The target was a site-specific DNA recombinase from Lactobacillales, possibly a single domain of it, and the binder was a 72-residue miniprotein.

Target sequence: MFITATNQLVEMKVEVMRNYSEMNEILFGTTELESEQGKLEDEINEVASLIEDCVNENARIVLDQADYEKRYNALVTRFDKSNSRLEEVKEQMFERQAKGMEVEQFLKELDKVGFVEKFDEELFLGLIEVVEVSREKRIVRFKDGSEIEV

Starting binder: STARERNLEELLFLLELLGPYAEEHFDDDEFIRFTGRDLAIFRRAIRAGFSVADAIAEVERQAGHPVRERRQ

The predicted pose of the binder on its target:
Amino acid sequence: MFITATNQLVEMKVEVMRNYSEMNEILFGTTELESEQGKLEDEINEVASLIEDCVNENARIVLDQADYEKRYNALVTRFDKSNSRLEEVKEQMFERQAKGMEVEQFLKELDKVGFVEKFDEELFLGLIEVVEVSREKRIVRFKDGSEIEV
Amino acid sequence: STARERNLEELLFLLELLGPYAEEHFDDDEFIRFTGRDLAIFRRAIRAGFSVADAIAEVERQAGHPVRERRQ
Repeated sequence: MFITATNQLVEMKVEVMRNYSEMNEILFGTTELESEQGKLEDEINEVASLIEDCVNENARIVLDQADYEKRYNALVTRFDKSNSRLEEVKEQMFERQAKGMEVEQFLKELDKVGFVEKFDEELFLGLIEVVEVSREKRIVRFKDGSEIEV
Repeated sequence: STARERNLEELLFLLELLGPYAEEHFDDDEFIRFTGRDLAIFRRAIRAGFSVADAIAEVERQAGHPVRERRQ
């Protein structure tokens, strides 16, 4: 029984640590924004090439100028739209990265204060709003509003 | 391991003591409610060699309030 309880504790520890890692990625991850950035950079490069081709064709052969201007203006609109979105994506990535660094630094400072080693547990337990233990459930509610069932 | 990891390990250890105690001694509508301060008192009593029951009583003595409640 004691050995089984010890093994269960180890498994719960791993799961809790995995959950914190997932939460940090959800809150401050930039993976989806990085993927969009790459797609936008590819679009901008492609449209820039198409604009160059469009201009070069007009210089080499006789084209309907109304049709040429329509094609040229559509390409410029694509370029401007992608560029504007790219700037927004970069700003969003910067903001998320800055926020993630602030939270990470705050947590590191809490670790430093935690030791005052003797009081480390009191600082950590001070993040706990309440723990409830019944026959079937063990629930930890933290002061930031998050909850886990263990 | 970091201080955060050690604290989490200690939290899980304390819950593993309280869980079986509740399973053995509580009715279906009963539960223990500990604040973080109550958990700190409980931890210190356990580490000083108190039984789970005696550690719970020590929390109530030091904190000045009951910790075993019934759900409505």

The starting design paired a short strand with the target's edge strand, through backbone hydrogen bonds from binder I32 and F34 to target V133 and V131. Its first helix laid L11, L15 and L18 across a hydrophobic surface comprising target F124, I128, V133, V140 and V150, while its second helix placed L39 against target L125. Salt bridges ringed these contacts. All structures and binding effects described here, however plausible, were computed rather than measured. Each mutant was built on, and compared with, the best design so far, called the template.

The first mutant combined F31V and I32V in the binder's strand, where F31 rested on target E132 and S134 and I32 paired with target V133. The resulting complex was predicted to be about as tight as the template's, and the changes were set aside. V31 kept its neighbors and added target V133, while V32 preserved the backbone bond. Valine suits strands, which probably allowed the pairing to survive.

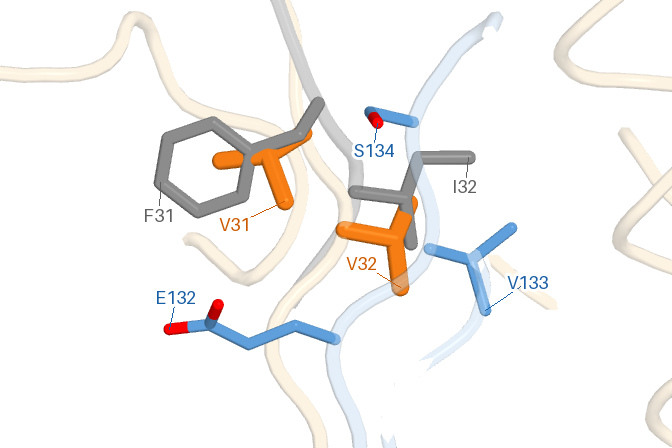
F31V and I32V beside target E132, V133 and S134, with old side chains gray, new ones orange and target residues blue. These views use one predicted model apiece and draw its polar contacts as dashes; some don't hold up in repeat predictions, and the text doesn't count them.

N7S and E16R altered the first helix. N7 had hydrogen-bonded to target D120 and touched target F124, and E16 had formed a salt bridge with target R138. Predicted affinity increased, and this mutant became the template. S7 retained only the F124 contact, and R16 had no steady partner. The binder shifted, however, bringing its R6 to target E117 and its L8 to target F142. This new seating may have outweighed the lost polar bonds.

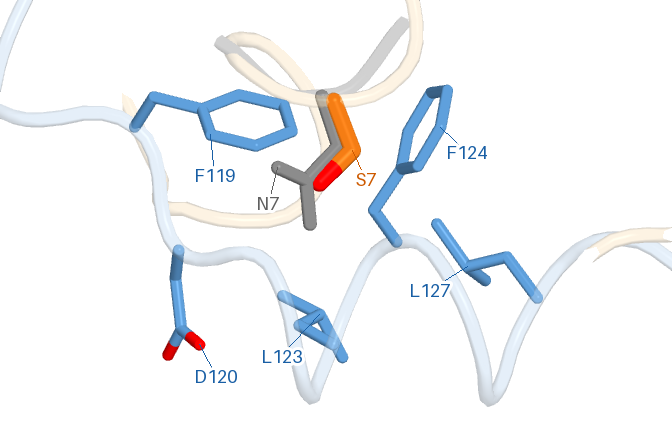
N7S near target F119, D120, L123, F124 and L127.

L14G and L18S replaced two leucines of the same helix, the first grazing target F124 and the second lying against target V133. The computed effect on binding was strongly unfavorable. G14 made no steady contact, S18 only brushed V133, and binder R6 and L8 lost their partners. Reduced hydrophobic surface and a helix loosened by glycine were both plausible causes.

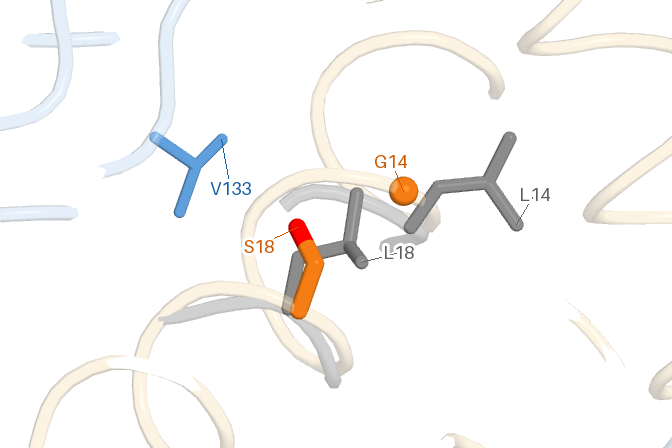
L14G and L18S, shown with target V133.

The next changes were E9G, at a first-helix position with no steady target contact, and R37L, at a second-helix position that skimmed target L125. With these in place, predicted binding fell sharply. No reliable bound arrangement emerged, so contacts could not explain the result. Glycine may have destabilized the helix, although the leucine could also have contributed.

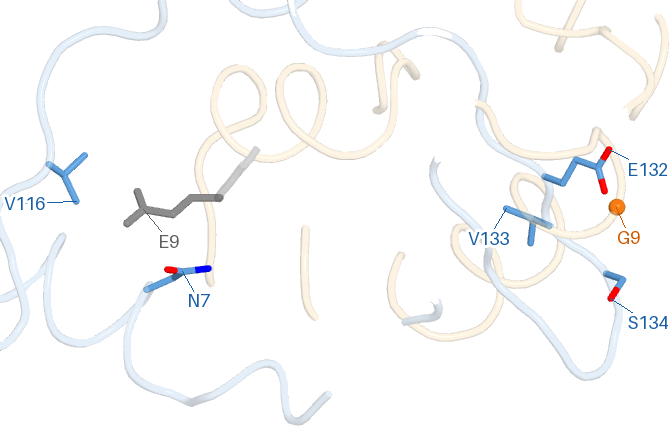
E9G overlaid on the template's pose, with target V116, E132, V133 and S134.

S7N restored the original asparagine where the binder's serine lay against target F124. For this variant, predicted affinity fell relative to the template. N7 touched target F119 and F124 without recovering its bonds to target D120, and binder L8 left target F142. This single change showed that serine was preferred here, perhaps because a small side chain let the helix settle better.

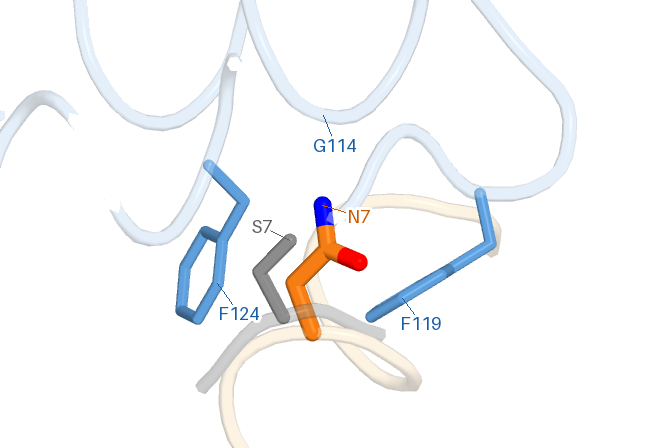
S7N near target G114, F119 and F124.

R6Y was paired with F34N. Binder R6 had lain against target E117 and hydrogen-bonded to its backbone, while F34 paired with target V131. The complex was predicted to be far looser than the template's. The binder could not be placed with confidence. Tyrosine lacks arginine's charge, and asparagine is polar and a poor strand former, so either might have been responsible.

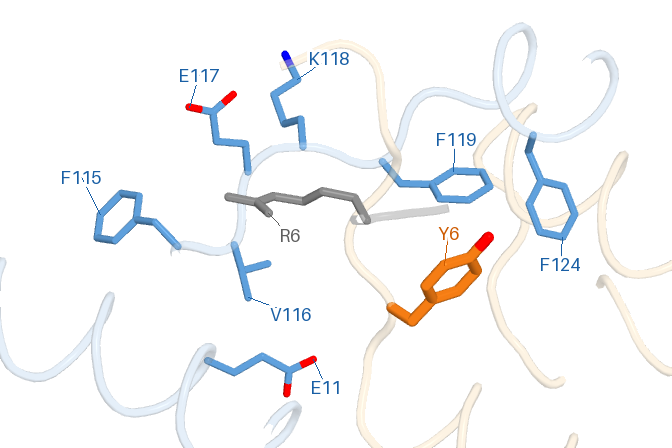
R6Y overlaid on the template's pose, near target F115, V116, E117, K118 and F119.

Another mutant combined R4A with F34M. In the template, R4 leaned on target L127 and F34 made its backbone bond to target V131. Modelled affinity increased, and both changes were carried forward. A4 only grazed target L123, and M34 kept the backbone bond, while binder L15 and L39 both came to rest on V131. Flexible methionine may have let these leucines close in, but its effect was not separated from that of alanine.

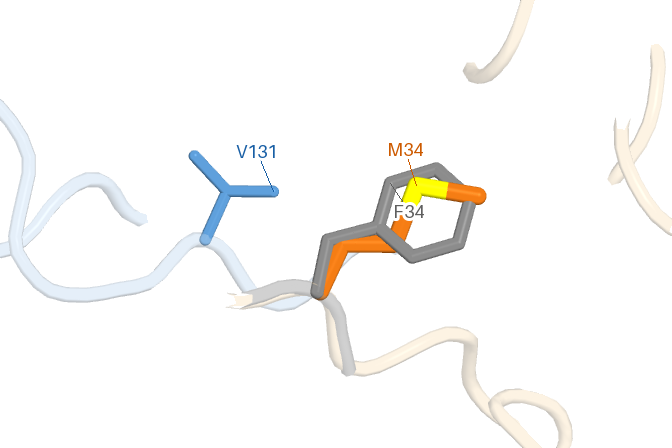
F34M beside target V131.

L15A shortened the first-helix leucine that now lay on target V131. The prediction for binding was strongly unfavorable. Alanine made only glancing contacts with target V131, V133, R138, V140 and V150, and the shifted binder lost the backbone bond between its G36 and target E129. Leucine apparently filled a hydrophobic hollow that a methyl group could not.

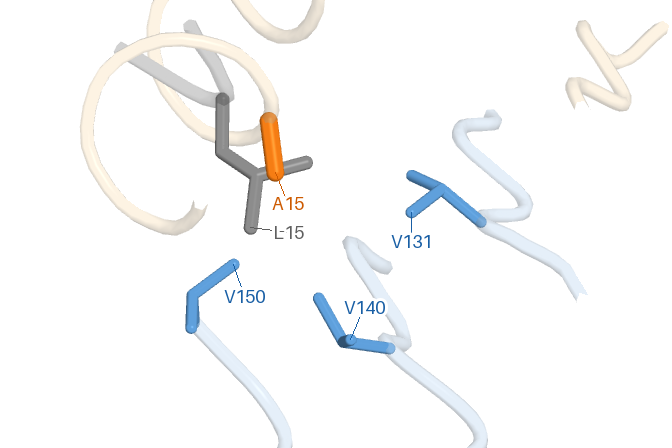
L15A among target V131, V140 and V150.

G36A added a methyl group where the binder's second helix began and its backbone bonded to target E129. With alanine in place, computed binding fell steeply. A36 pressed against target L125 and I128, and the hydrogen bond disappeared. Even this small side chain seemed to prevent the backbones from approaching closely.

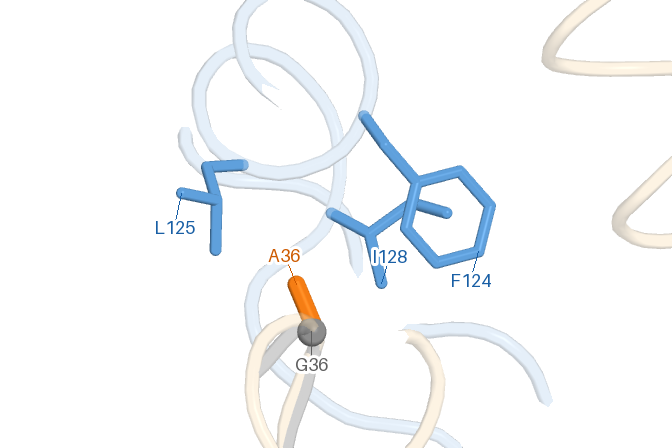
G36A beside target F124, L125 and I128.

R6K and R43L replaced an arginine in each helix, R6 lying on target E117 and R43 on target F119. For this variant, predicted affinity dropped far below the template's. K6 scarcely reached E117, L43 had no steady partner, and the binder's L8, L15 and G36 lost contacts. Arginine's reach may have mattered at either position, since retaining a positive charge at position 6 did not protect the pair.

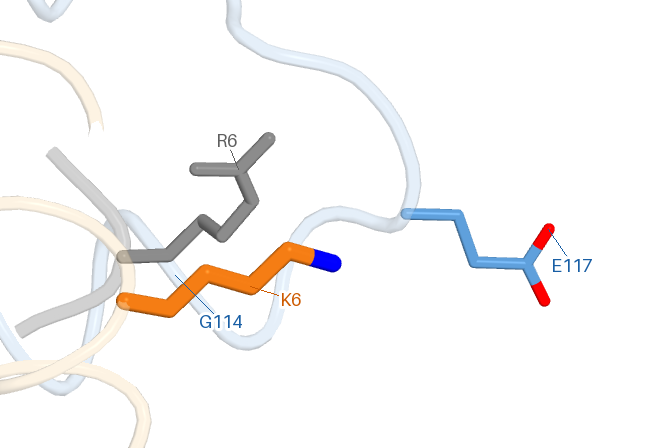
R6K near target G114 and E117.

S1H changed the binder's free amino terminus, and L39F enlarged a second-helix residue seated against target F124 and V131. The complex was expected to be much looser than the template's. No dependable pose was obtained. Crowding by the rigid phenyl ring was the likelier explanation, although L39F was not tested alone.

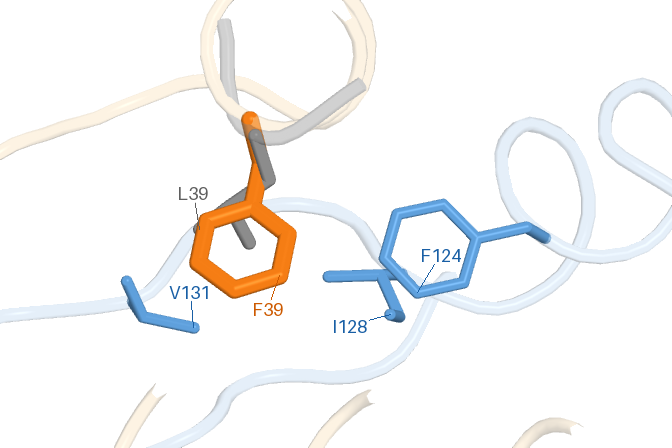
L39F overlaid on the template's pose, with target F124, I128 and V131.

G19N and A22S introduced polar groups late in the first helix, where G19 lightly touched target V133 and R138 and A22 rested on target S134. Predicted affinity decreased greatly. N19 hydrogen-bonded to R138 and S22 to the backbone of S134, but binder E23 lost its salt bridge to R138 and its packing against target R135. The new bonds probably failed to repay the contacts they displaced.

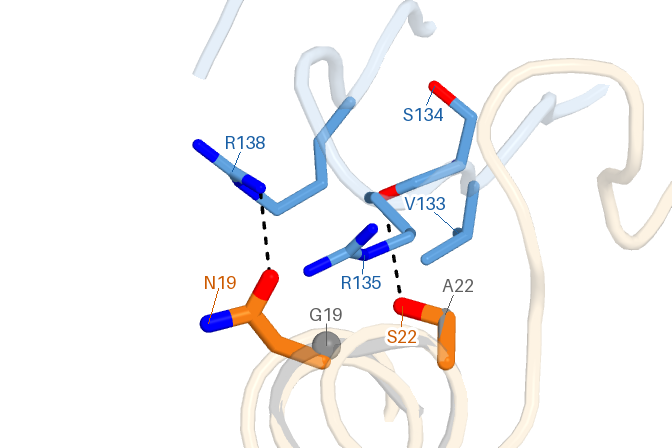
G19N and A22S near target V133, S134, R135 and R138.

A40L lengthened a second-helix side chain that touched target E121. The computed effect was favorable, and the mutant became the template. L40 kept that contact and reached target F119, F124 and L125, while binder L11 regained F124. Leucine appeared to fill available space against this hydrophobic patch.

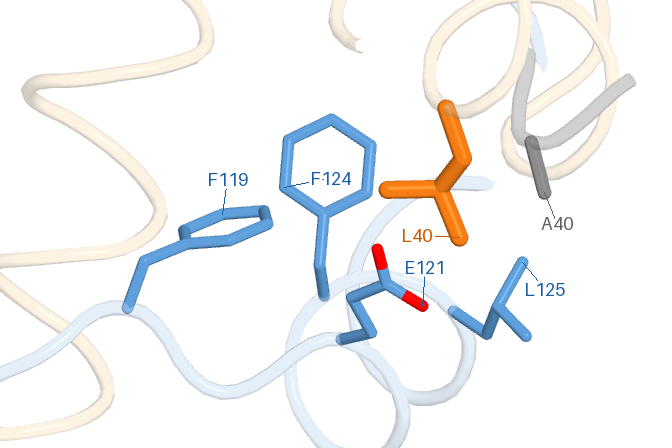
A40L among target F119, E121, F124 and L125.

E10P and L39V affected both helices. Binder E10 had lain on target F119, and L39 on target F124 and V131. With these changes, predicted binding fell sharply. Both new residues kept those partners, but the binder moved and its R6 lost target E117 and F119. Proline, which cannot donate a backbone hydrogen bond, may have distorted the first helix, and valine also suits helices less well than leucine.

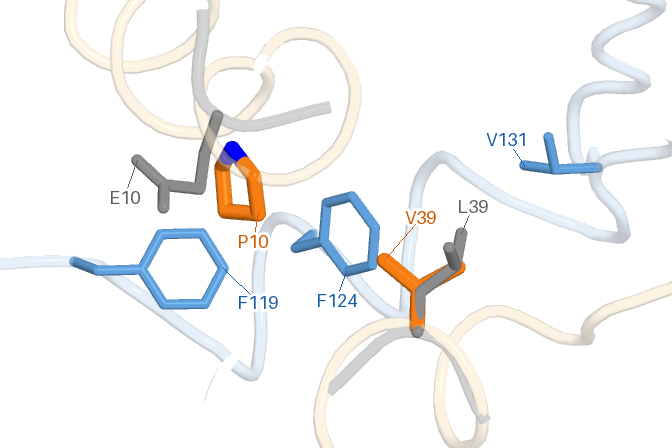
E10P and L39V with target F119, F124 and V131.

T35L altered the end of the binder's strand, where threonine lightly contacted target E129 and V130. The variant's predicted affinity was far lower than the template's, and it had no reliable pose. The old contacts were too slight to explain this. Threonine may have supported the strand or capped the following helix, roles for which leucine is less suited.

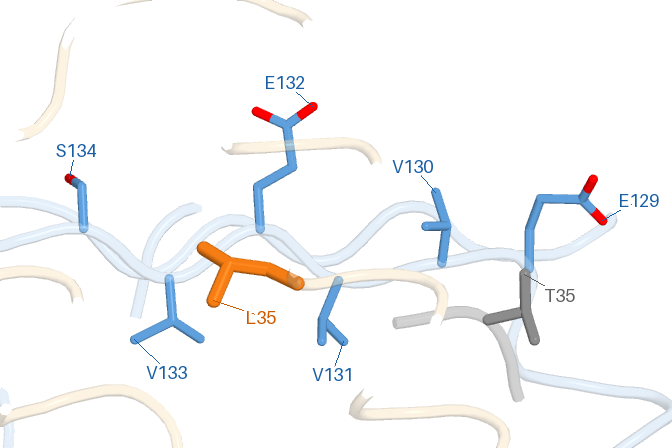
T35L overlaid on the template's pose, beside target E129, V130 and V131.

R16K replaced a first-helix arginine that by then formed a salt bridge with target E104. The complex was predicted to be no different in strength, and the template was retained. K16 had no steady partner, suggesting that the bridge contributed little.

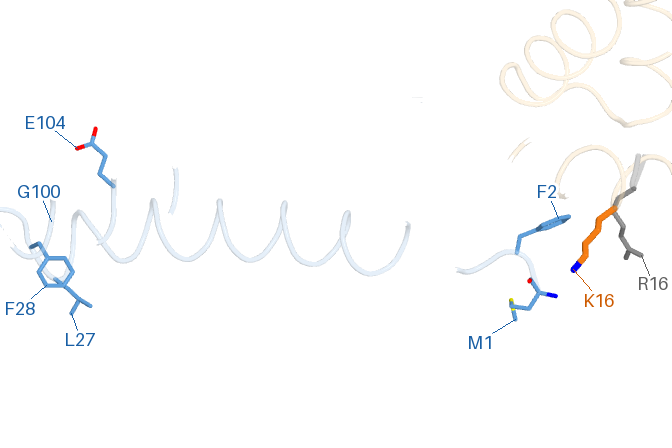
R16K near target L27, F28, G100 and E104.

E5V and E30H replaced two binder glutamates, E5 in the first helix without a steady contact and E30 in the strand, grazing target S134. Modelled affinity was maintained, and neither change was adopted. V5 remained free and H30 still only grazed S134, consistent with both positions being peripheral.

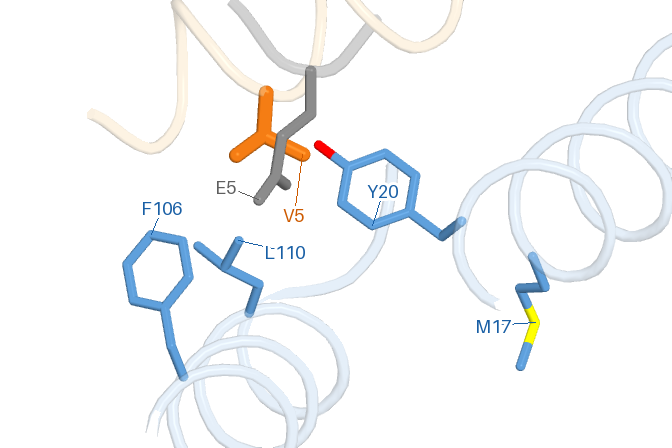
E5V near target M17, Y20, F106 and L110.

E5L was combined with D27L, which replaced a binder loop residue that brushed target R135. The computed effect was neutral, so the template stood. L5 reached target F106, while L27 stayed in light contact with R135. Added hydrophobic contact at the rim apparently brought no net benefit.

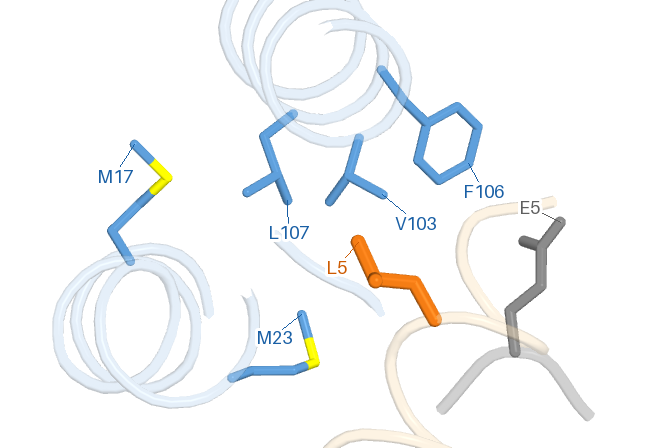
E5L near target M17, M23, V103, F106 and L107.

S7K and L18Q changed first-helix residues that lay on target F124 and V133, respectively. With both in place, predicted binding fell steeply. K7 contacted target F119 and L123 instead, Q18 stayed on V133, and binder R6 lost its hold on target E117 and F119. The long lysine may have unseated the helix, while glutamine put a polar group against a hydrophobic residue.

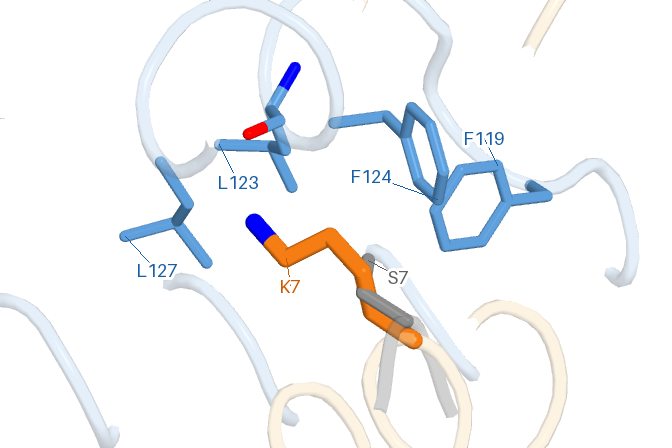
S7K near target F119, L123, F124 and L127.

The best design overall was the template established by A40L, which also carried R4A, N7S, E16R and F34M. Its interface was modelled with confidence, and it was predicted to bind far better than the starting design.

Final binder: STAAERSLEELLFLLRLLGPYAEEHFDDDEFIRMTGRDLLIFRRAIRAGFSVADAIAEVERQAGHPVRERRQ

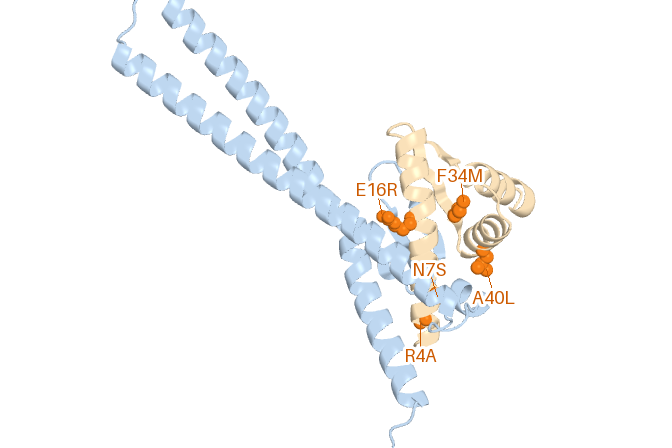
The final complex, with the target pale blue, the binder pale orange and side chains that differ from the start as orange spheres.

Taken together, the predictions favored a binder that paired its backbone with target E129, V131 and V133 and covered the adjacent hydrophobic surface with aliphatic side chains. Single changes supported leucine at binder position 15 against target V131, leucine at 40 against target F119, F124 and L125, glycine at 36, threonine at 35 and a small serine at 7. Paired changes suggested, less firmly, keeping leucine at 18 and 39, methionine at 34 and arginine at 6, beside target E117. Binder positions 5, 16, 27 and 30 tolerated the substitutions tried, as did 31 and 32 with valine. The predictions disfavored shortening the core leucines, crowding the close approaches at 7 and 36, introducing glycine or proline into the first helix, and adding polar groups at 19 and 22 at the expense of the contacts between binder E23 and target R135 and R138.